# A nanobody against a stress-response A/B barrel protein

The target is a bacterial stress-response A/B barrel domain-containing protein.

Target sequence: MIKHVVMWEFKDQAAGNTKEENIELAAEKLCSLKDLVEQIKFLEVGKNINQSGAAYELVLITEFESSADLDQYQIHPEHEKVKTFIGEVAAKRVLVDYEK

Starting nanobody, numbered sequentially along the chain: QVQLQESGGGLVQAGGSLRLSCAASAANTFLYFMGWYRQAPGKERAAAAAAFGGGSTYAADSVKGRFTISRDNAKNTVYLQMNSLKPEDTAVYYCAAEDDDSGDKRYWGQGTQVTVSS

A model of the two together, with the target as the first chain:
Amino acid sequence: MIKHVVMWEFKDQAAGNTKEENIELAAEKLCSLKDLVEQIKFLEVGKNINQSGAAYELVLITEFESSADLDQYQIHPEHEKVKTFIGEVAAKRVLVDYEK
Amino acid sequence: QVQLQESGGGLVQAGGSLRLSCAASAANTFLYFMGWYRQAPGKERAAAAAAFGGGSTYAADSVKGRFTISRDNAKNTVYLQMNSLKPEDTAVYYCAAEDDDSGDKRYWGQGTQVTVSS
């Protein structure tokens, strides 16, 4: 199993929305991928509750059976739609991929 | 900033072959993803084939066994060998790349027309 963990910080305003609105939209769009992308074996989206300056604002945790399935997820049409939106509204993105 | 230059498109008869190439003009940039997307008239642009920096590849079911993707990391160039072409392969073919796993930006070429006549 491959774990794909991504975290974002968001712009103060983007796409005509506040940061808080864009976090909600991103979370909804990311959650929808579980039913749309068969390669995803586990999906969790979490909003940050830590108020320190070190905290990012949203996390995606996904699991795939192989790195090939993760690669197929990266180019899946439904994922690409979500990536386009998040690319417009996110300020920073970090990730860790690891085997479990 | 990455700029992508496609070449190799054109008109070919069914059963024929074409080789597309796409060179990225970005010195010292690692491209973890390079691929080919195609858009037929009236359809959405969809991935045809992709090559990842780790050596894995993807090909859509409609082109498996007929299209072969390869890349030369030293030249930041991806190639698509298209064999046994069919009229339904007629589309504009776009090169795409991402410079790393930042996920922030996908780069696109201007597209090259492939027309397969019966």

All structures and outcomes here are computed, and none has been measured.

## The CDR2 and CDR3 loops

The first design changes the binder's Ala50 to Ile in CDR2 and Arg106 to Lys in CDR3. Their original contacts are unknown, because the starting nanobody cannot be placed reliably on the target. Predicted binding is about the same, and the placement stays uncertain. The starting sequence remains the parent, the best design so far, on which each new one is built.

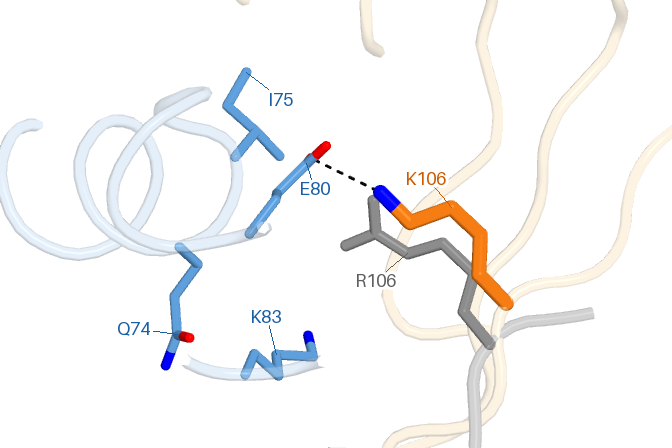
Arg106 to Lys near target Glu80 and Lys83, with the old side chain gray, the new one orange and target residues blue. Here and below, any dashes link polar atoms that lie close in one sampled model; some don't hold up in repeat predictions, and the text doesn't count them.

Next, Asp101 changes to Arg and Gly103 to Glu, both in CDR3 and without known contacts. This design is expected to be a stronger binder and becomes the parent. It has a defined position on the target, but the new residues only graze target Arg93, too little to explain the gain.

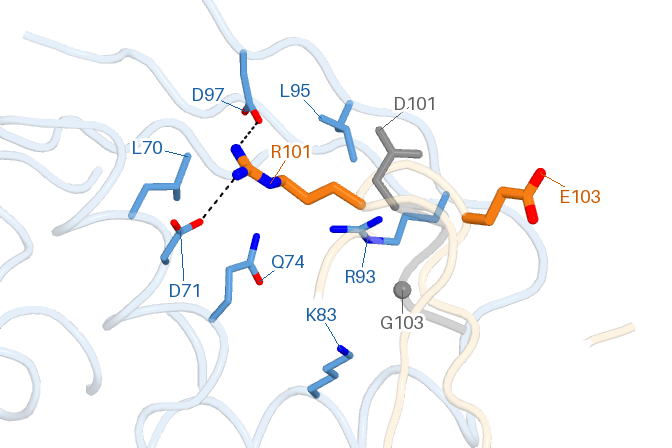
Asp101 to Arg and Gly103 to Glu, with target Lys83, Arg93 and Asp97.

Tyr58, a CDR2 residue lying against target Gln72 and Ile75, changes to Ala. Asp104, which rests on target Arg93 and forms a salt bridge with target Lys83, changes to Gly. A stronger binder is expected, and both changes are kept. Ala58 meets target Asp71 and Ile75, while Gly104 gives up the bridge. The binder's Ala47 now reaches target Ile75, and its Ala59 backbone hydrogen-bonds to target Gln72, although its Tyr32 loses contact. Removing bulk may let the nanobody settle differently against the helix.

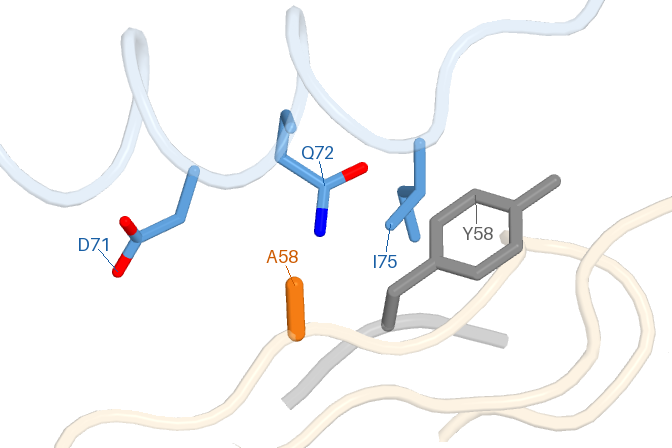
Tyr58 to Ala, with target Asp71, Gln72 and Ile75.

## CDR2 and the helix around target Asp71

Phe52, which sits against target Asp71 and Gln74, changes to Asn, and Ala59, with its backbone bond to target Gln72, to Leu. The pair is expected to make a weaker binder and is dropped. No reliable placement remains; losing the ring or crowding position 59 could be responsible.

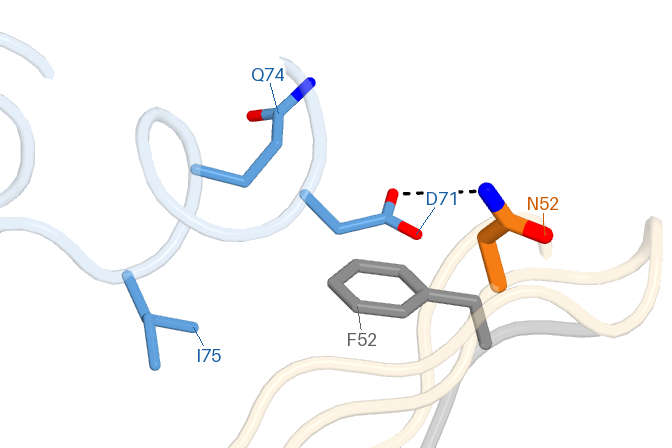
Phe52 to Asn, with target Asp71, Gln74 and Ile75.

Another design changes Phe52 to Ile and Ser56, hydrogen-bonded to target Asp71, to Asp. It is expected to be a weaker binder than the parent. Ile52 keeps the ring's partners, but Asp56 puts a negative charge beside target Asp71, and repulsion is a likely cost.

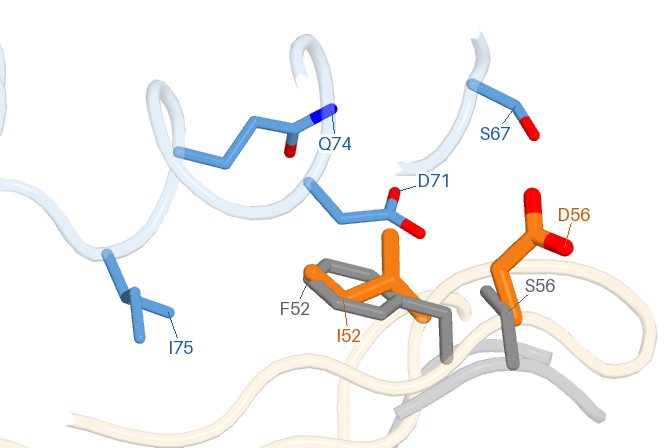
Phe52 to Ile and Ser56 to Asp, with target Ser67, Asp71 and Gln74.

## CDR3 and the strand around target Arg93

Asp100, which has no lasting target contact, changes to Glu. Arg106, bridged to target Glu80 but close to the positive target Lys83, changes to Lys. The expectation is a stronger binder, so this becomes the parent. Neither position changes partners, but the binder's Glu103 now hydrogen-bonds to the backbone of target Arg93, and its Lys105 meets target Gly87. The benefit may come indirectly, through loop shape.

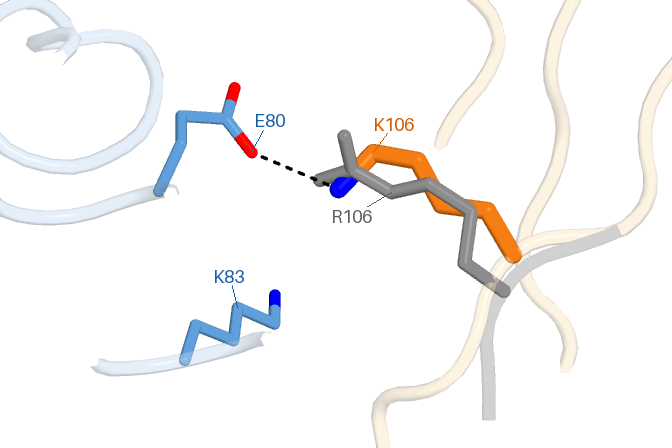
Arg106 to Lys, with target Glu80 and Lys83.

In CDR1, Phe30 changes to Ser and Leu31 to Glu; neither contacts the target steadily. Glu103, with its bond to target Arg93, returns to Gly. Together they are expected to give a stronger binder, and all are carried forward. The CDR1 positions stay out of contact, while Gly103 skims the target around Ala90. The backbones of binder Glu100 and Arg101 now hydrogen-bond to target Arg93, the latter main chain to main chain. Glycine may let the loop lie along the strand, though its share of the gain is not isolated.

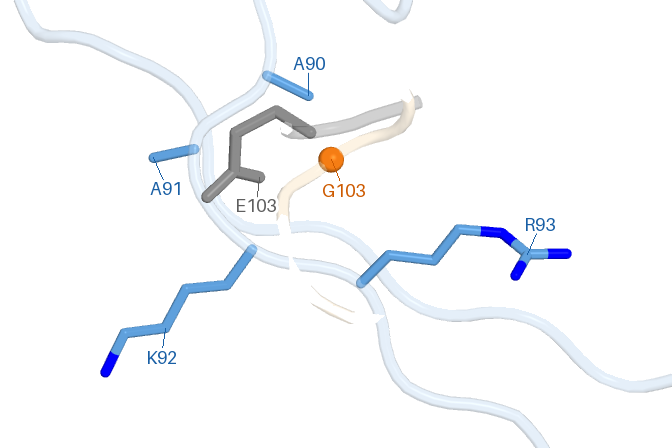
Glu103 to Gly near target Ala90 to Arg93, with the old binder laid onto the new pose.

## Positions 56 and 103 and their neighbors

Ser56, hydrogen-bonded to target Asp71, changes alone to Arg. This design is expected to be a stronger binder and takes over as parent. Arg56 forms a salt bridge with target Asp71 and also lies against target Ser67. Its positive charge and longer reach probably both help.

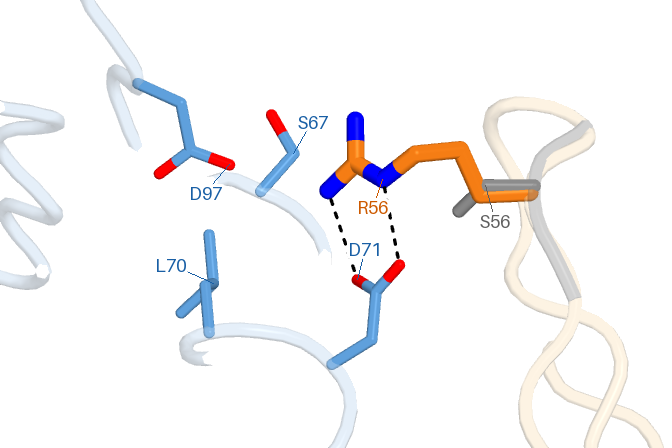
Ser56 to Arg, with target Ser67, Leu70, Asp71 and Asp97.

That Arg56 now changes to Thr, and Gly103, lightly touching the target near Ala90, to Asn. A much weaker binder is expected, so the parent stands. Thr56 offers target Asp71 only a hydrogen bond, and the main-chain link between binder Arg101 and target Arg93 disappears. Both losses may matter.

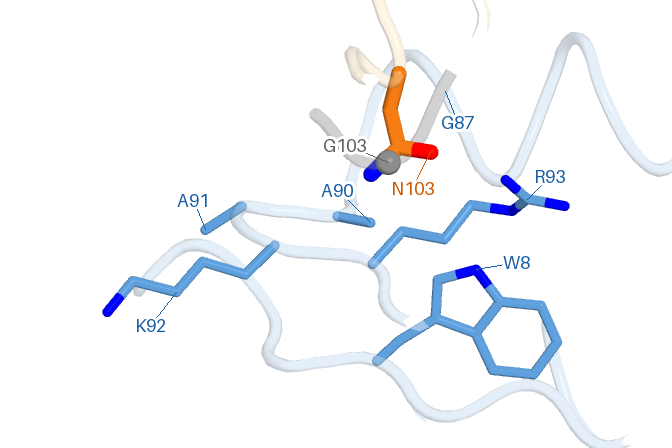
Gly103 to Asn, with target Trp8, Gly87 and Ala90 to Arg93.

Ala59, bonded to target Gln72, changes to Val. Ser102 changes to Val and Lys105 to Tyr; they brush target Ala90 to Arg93 and target Gly87, respectively. This combination is expected to be a weaker binder. Val59 keeps the backbone bond, Val102 brushes only target Arg93, and Tyr105 adds nothing. The contacts offer no clear explanation.

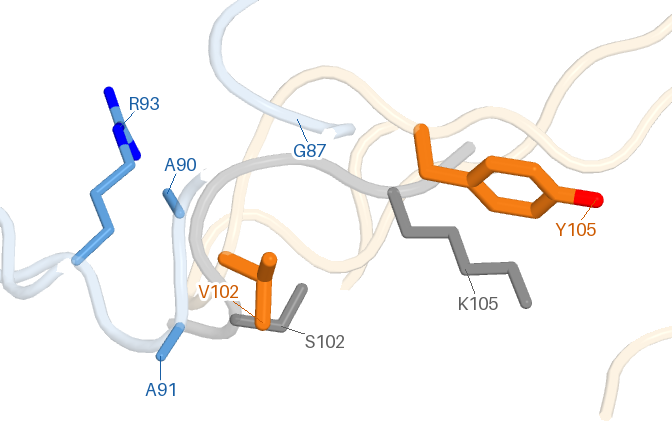
Ser102 to Val and Lys105 to Tyr, with target Gly87, Ala90 and Arg93.

## Position 52 beside target Asp71 and Gln74

Phe52, against target Asp71 and Gln74, changes to Leu, while Lys106, bridged to target Glu80, returns to Arg. The result is expected to be a weaker binder. Both positions keep their partners, but Arg106 lies near the like-charged target Lys83. Binder Glu100 trades its backbone bond to target Arg93 for a bridge to target Lys83, and Arg56 leaves target Ser67. Leucine may fit less well than a flat ring.

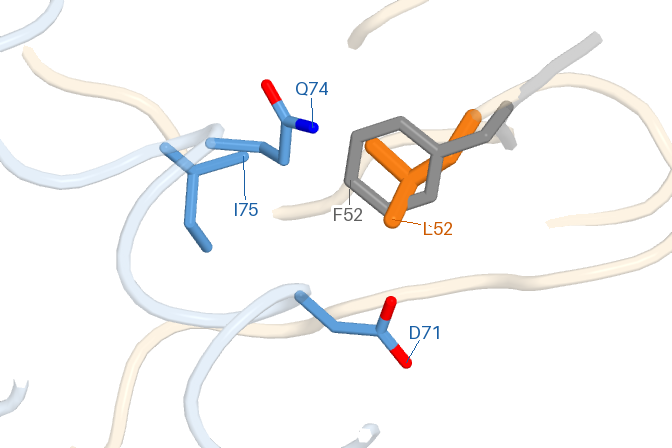
Phe52 to Leu, with target Asp71, Gln74 and Ile75.

Changing Phe52 alone to Tyr adds just a hydroxyl to the ring at that same site. The design is expected to be a much weaker binder. Tyr52 keeps the packing and hydrogen-bonds to the backbone of target Asp71, but binder Arg56 again leaves target Ser67. Accommodating the hydroxyl may displace CDR2: an extra hydrogen bond need not be a net gain.

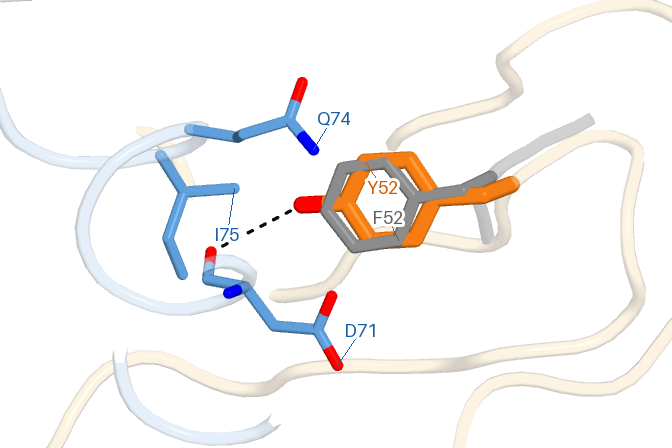
Phe52 to Tyr, with target Asp71, Gln74 and Ile75.

## The CDR3 glycines and their partners in CDR2

Glu98, salt-bridged to target Lys83, changes to Asp, and Gly103, near target Ala90, to Asn. Here a weaker binder is expected. Asp98 keeps the bridge, and Asn103 hydrogen-bonds to the backbone of target Ala90. The main-chain link to target Arg93 moves from binder Arg101 to Ser102, suggesting a less favorable alignment despite the new contacts.

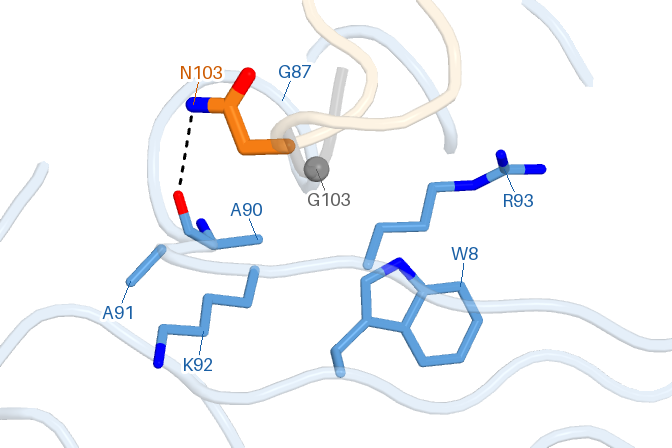
Gly103 to Asn, with target Trp8, Ala90, Ala91 and Arg93.

Ala50, just touching target Ile75, changes to Asp, and Gly104, just touching target Gly87, to Val. This is expected to be a much weaker binder, and its position on the target becomes uncertain. A charge beside hydrophobic isoleucine, or a branched residue constraining the loop, could account for it.

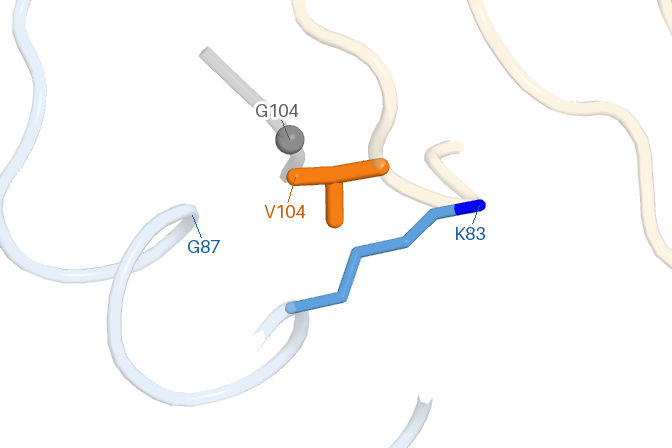
Gly104 to Val, with target Lys83 and Gly87.

Arg56, bridged to target Asp71, changes to Glu, and Gly103, skimming the target strand, to Arg. The prediction is a much weaker binder with no dependable placement. Glu56 would presumably repel target Asp71, and Arg103 may be too bulky.

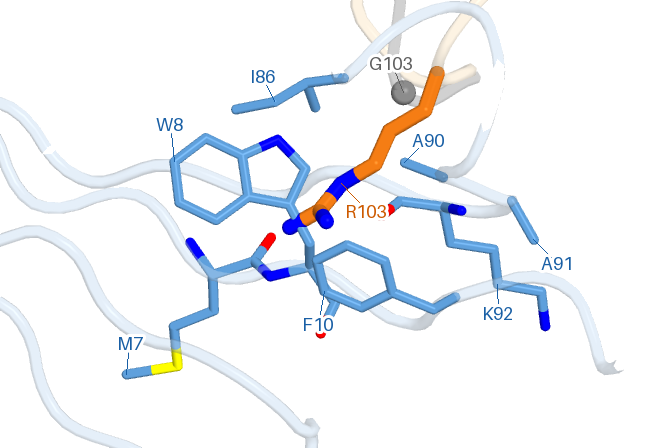
Gly103 to Arg near target Trp8, Ile86 and Ala90, with the variant laid onto the parent's pose.

Thr29, a CDR1 residue without steady target contact, changes to Phe, and Arg56, on target Ser67 and Asp71, returns to Ser. The design is expected to be a much weaker binder. Phe29 finds no partner, and Ser56 makes only its former hydrogen bond. The lost salt bridge is the likelier cause, since arginine helped when introduced alone.

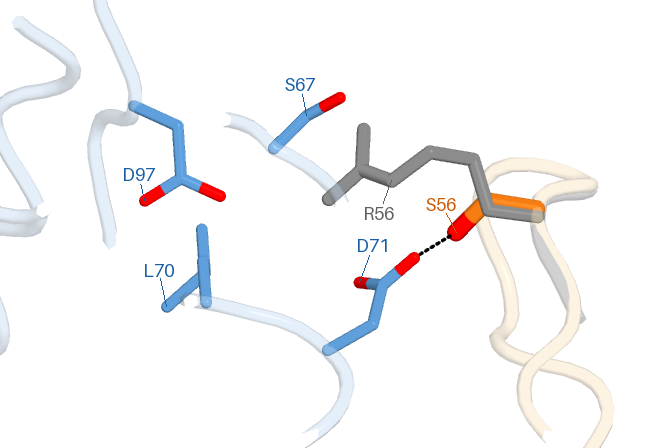
Arg56 to Ser, with target Ser67, Asp71 and Asp97.

Phe52 changes to Tyr and Arg56 to Gln, both at target Asp71, while Glu98, bridged to target Lys83, changes to Ala. A much weaker binder is expected, with no reliable placement. The design probably suffers from combining a tyrosine that was costly alone with the removal of bridging charges from both loops.

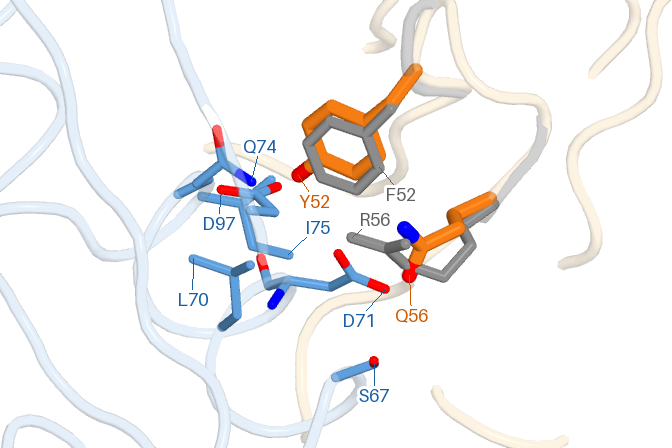
Phe52 to Tyr and Arg56 to Gln near target Ser67, Asp71 and Gln74, with the variant laid onto the parent's pose.

Arg101, linked through its main chain to target Arg93, changes to Leu, and Gly104, near target Gly87, to Arg. This design is expected to be a weaker binder. Leu101 preserves the link, which needs no particular side chain. Arg104 presses against the positive target Lys83 and Arg93, where repulsion is plausible.

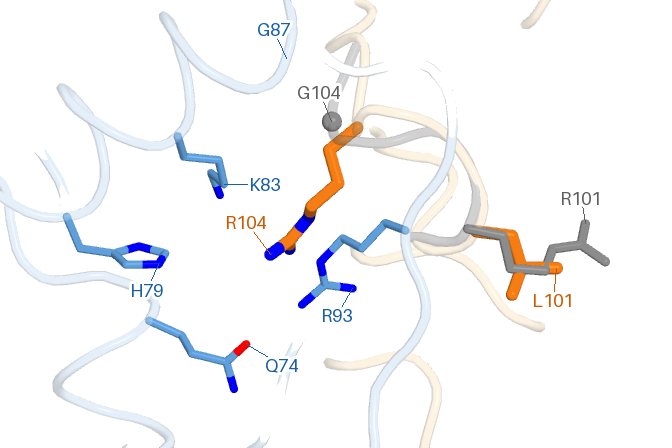
Gly104 to Arg and Arg101 to Leu, with target Lys83, Gly87 and Arg93.

Phe52, on target Asp71 and Gln74, changes to Tyr, while Gly103 and Gly104, both grazing target Gly87, change to Asn and Leu. The outcome is expected to be a much weaker binder. Tyr52 repeats its bond to the target backbone, Asn103 has no steady partner, and Leu104 lies on target Ala90, Ala91 and Arg93. Binder Arg101 loses its main-chain link, although tyrosine alone could explain the decline.

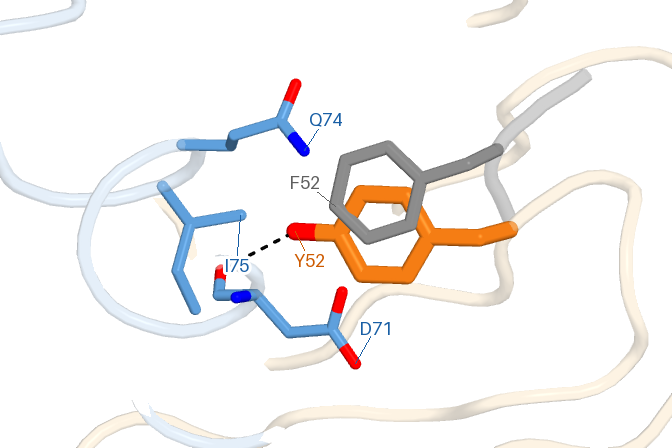
Phe52 to Tyr, with target Asp71, Gln74 and Ile75.

## The whole interface

The best design is the parent formed by Ser56 to Arg. It also carries Phe30 to Ser, Leu31 to Glu, Tyr58 to Ala, Asp100 to Glu, Asp101 to Arg, Asp104 to Gly and Arg106 to Lys. It is expected to be a much stronger binder than the start, and its interface is modelled with confidence.

Final sequence: QVQLQESGGGLVQAGGSLRLSCAASAANTSEYFMGWYRQAPGKERAAAAAAFGGGRTAAADSVKGRFTISRDNAKNTVYLQMNSLKPEDTAVYYCAAEDERSGGKKYWGQGTQVTVSS

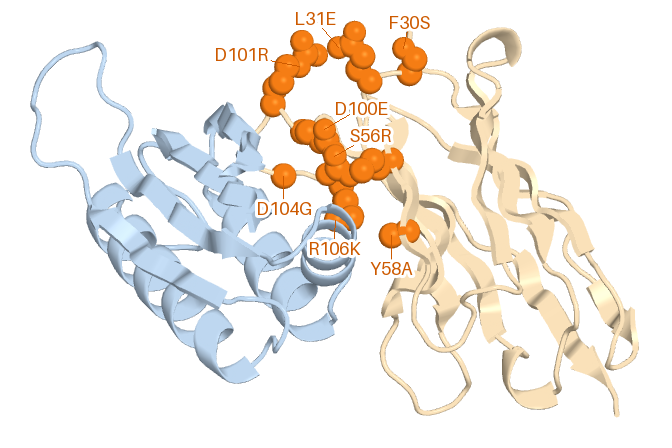
The final complex, with the target pale blue, the binder pale orange and side chains that differ from the start as orange spheres.

Along the target's Asp71 helix, the predictions favor a long, positive Arg56 to pair with Asp71 and a plain aromatic Phe52 against Asp71 and Gln74. These preferences are the best supported, since each position was also changed alone. Small binder residues complete this side: Ala47 on target Ile75, Ala58 on target Asp71, and Ala59 bonding through its backbone to target Gln72.

Elsewhere, the predictions favor complementary charges and backbone contact. Binder Glu98 pairs with target Lys83, while Lys106 and the framework's Tyr37 engage target Glu80. Binder Glu100 and Arg101 hold target Arg93 through their backbones, probably helped by flexible glycines at 103 and 104.

The predictions argue against tyrosine at binder position 52 and against acidic or shorter side chains at 56. More tentatively, because these changes always came with others, they disfavor nonaromatic residues at 52 and bulky or positive ones in place of the CDR3 glycines.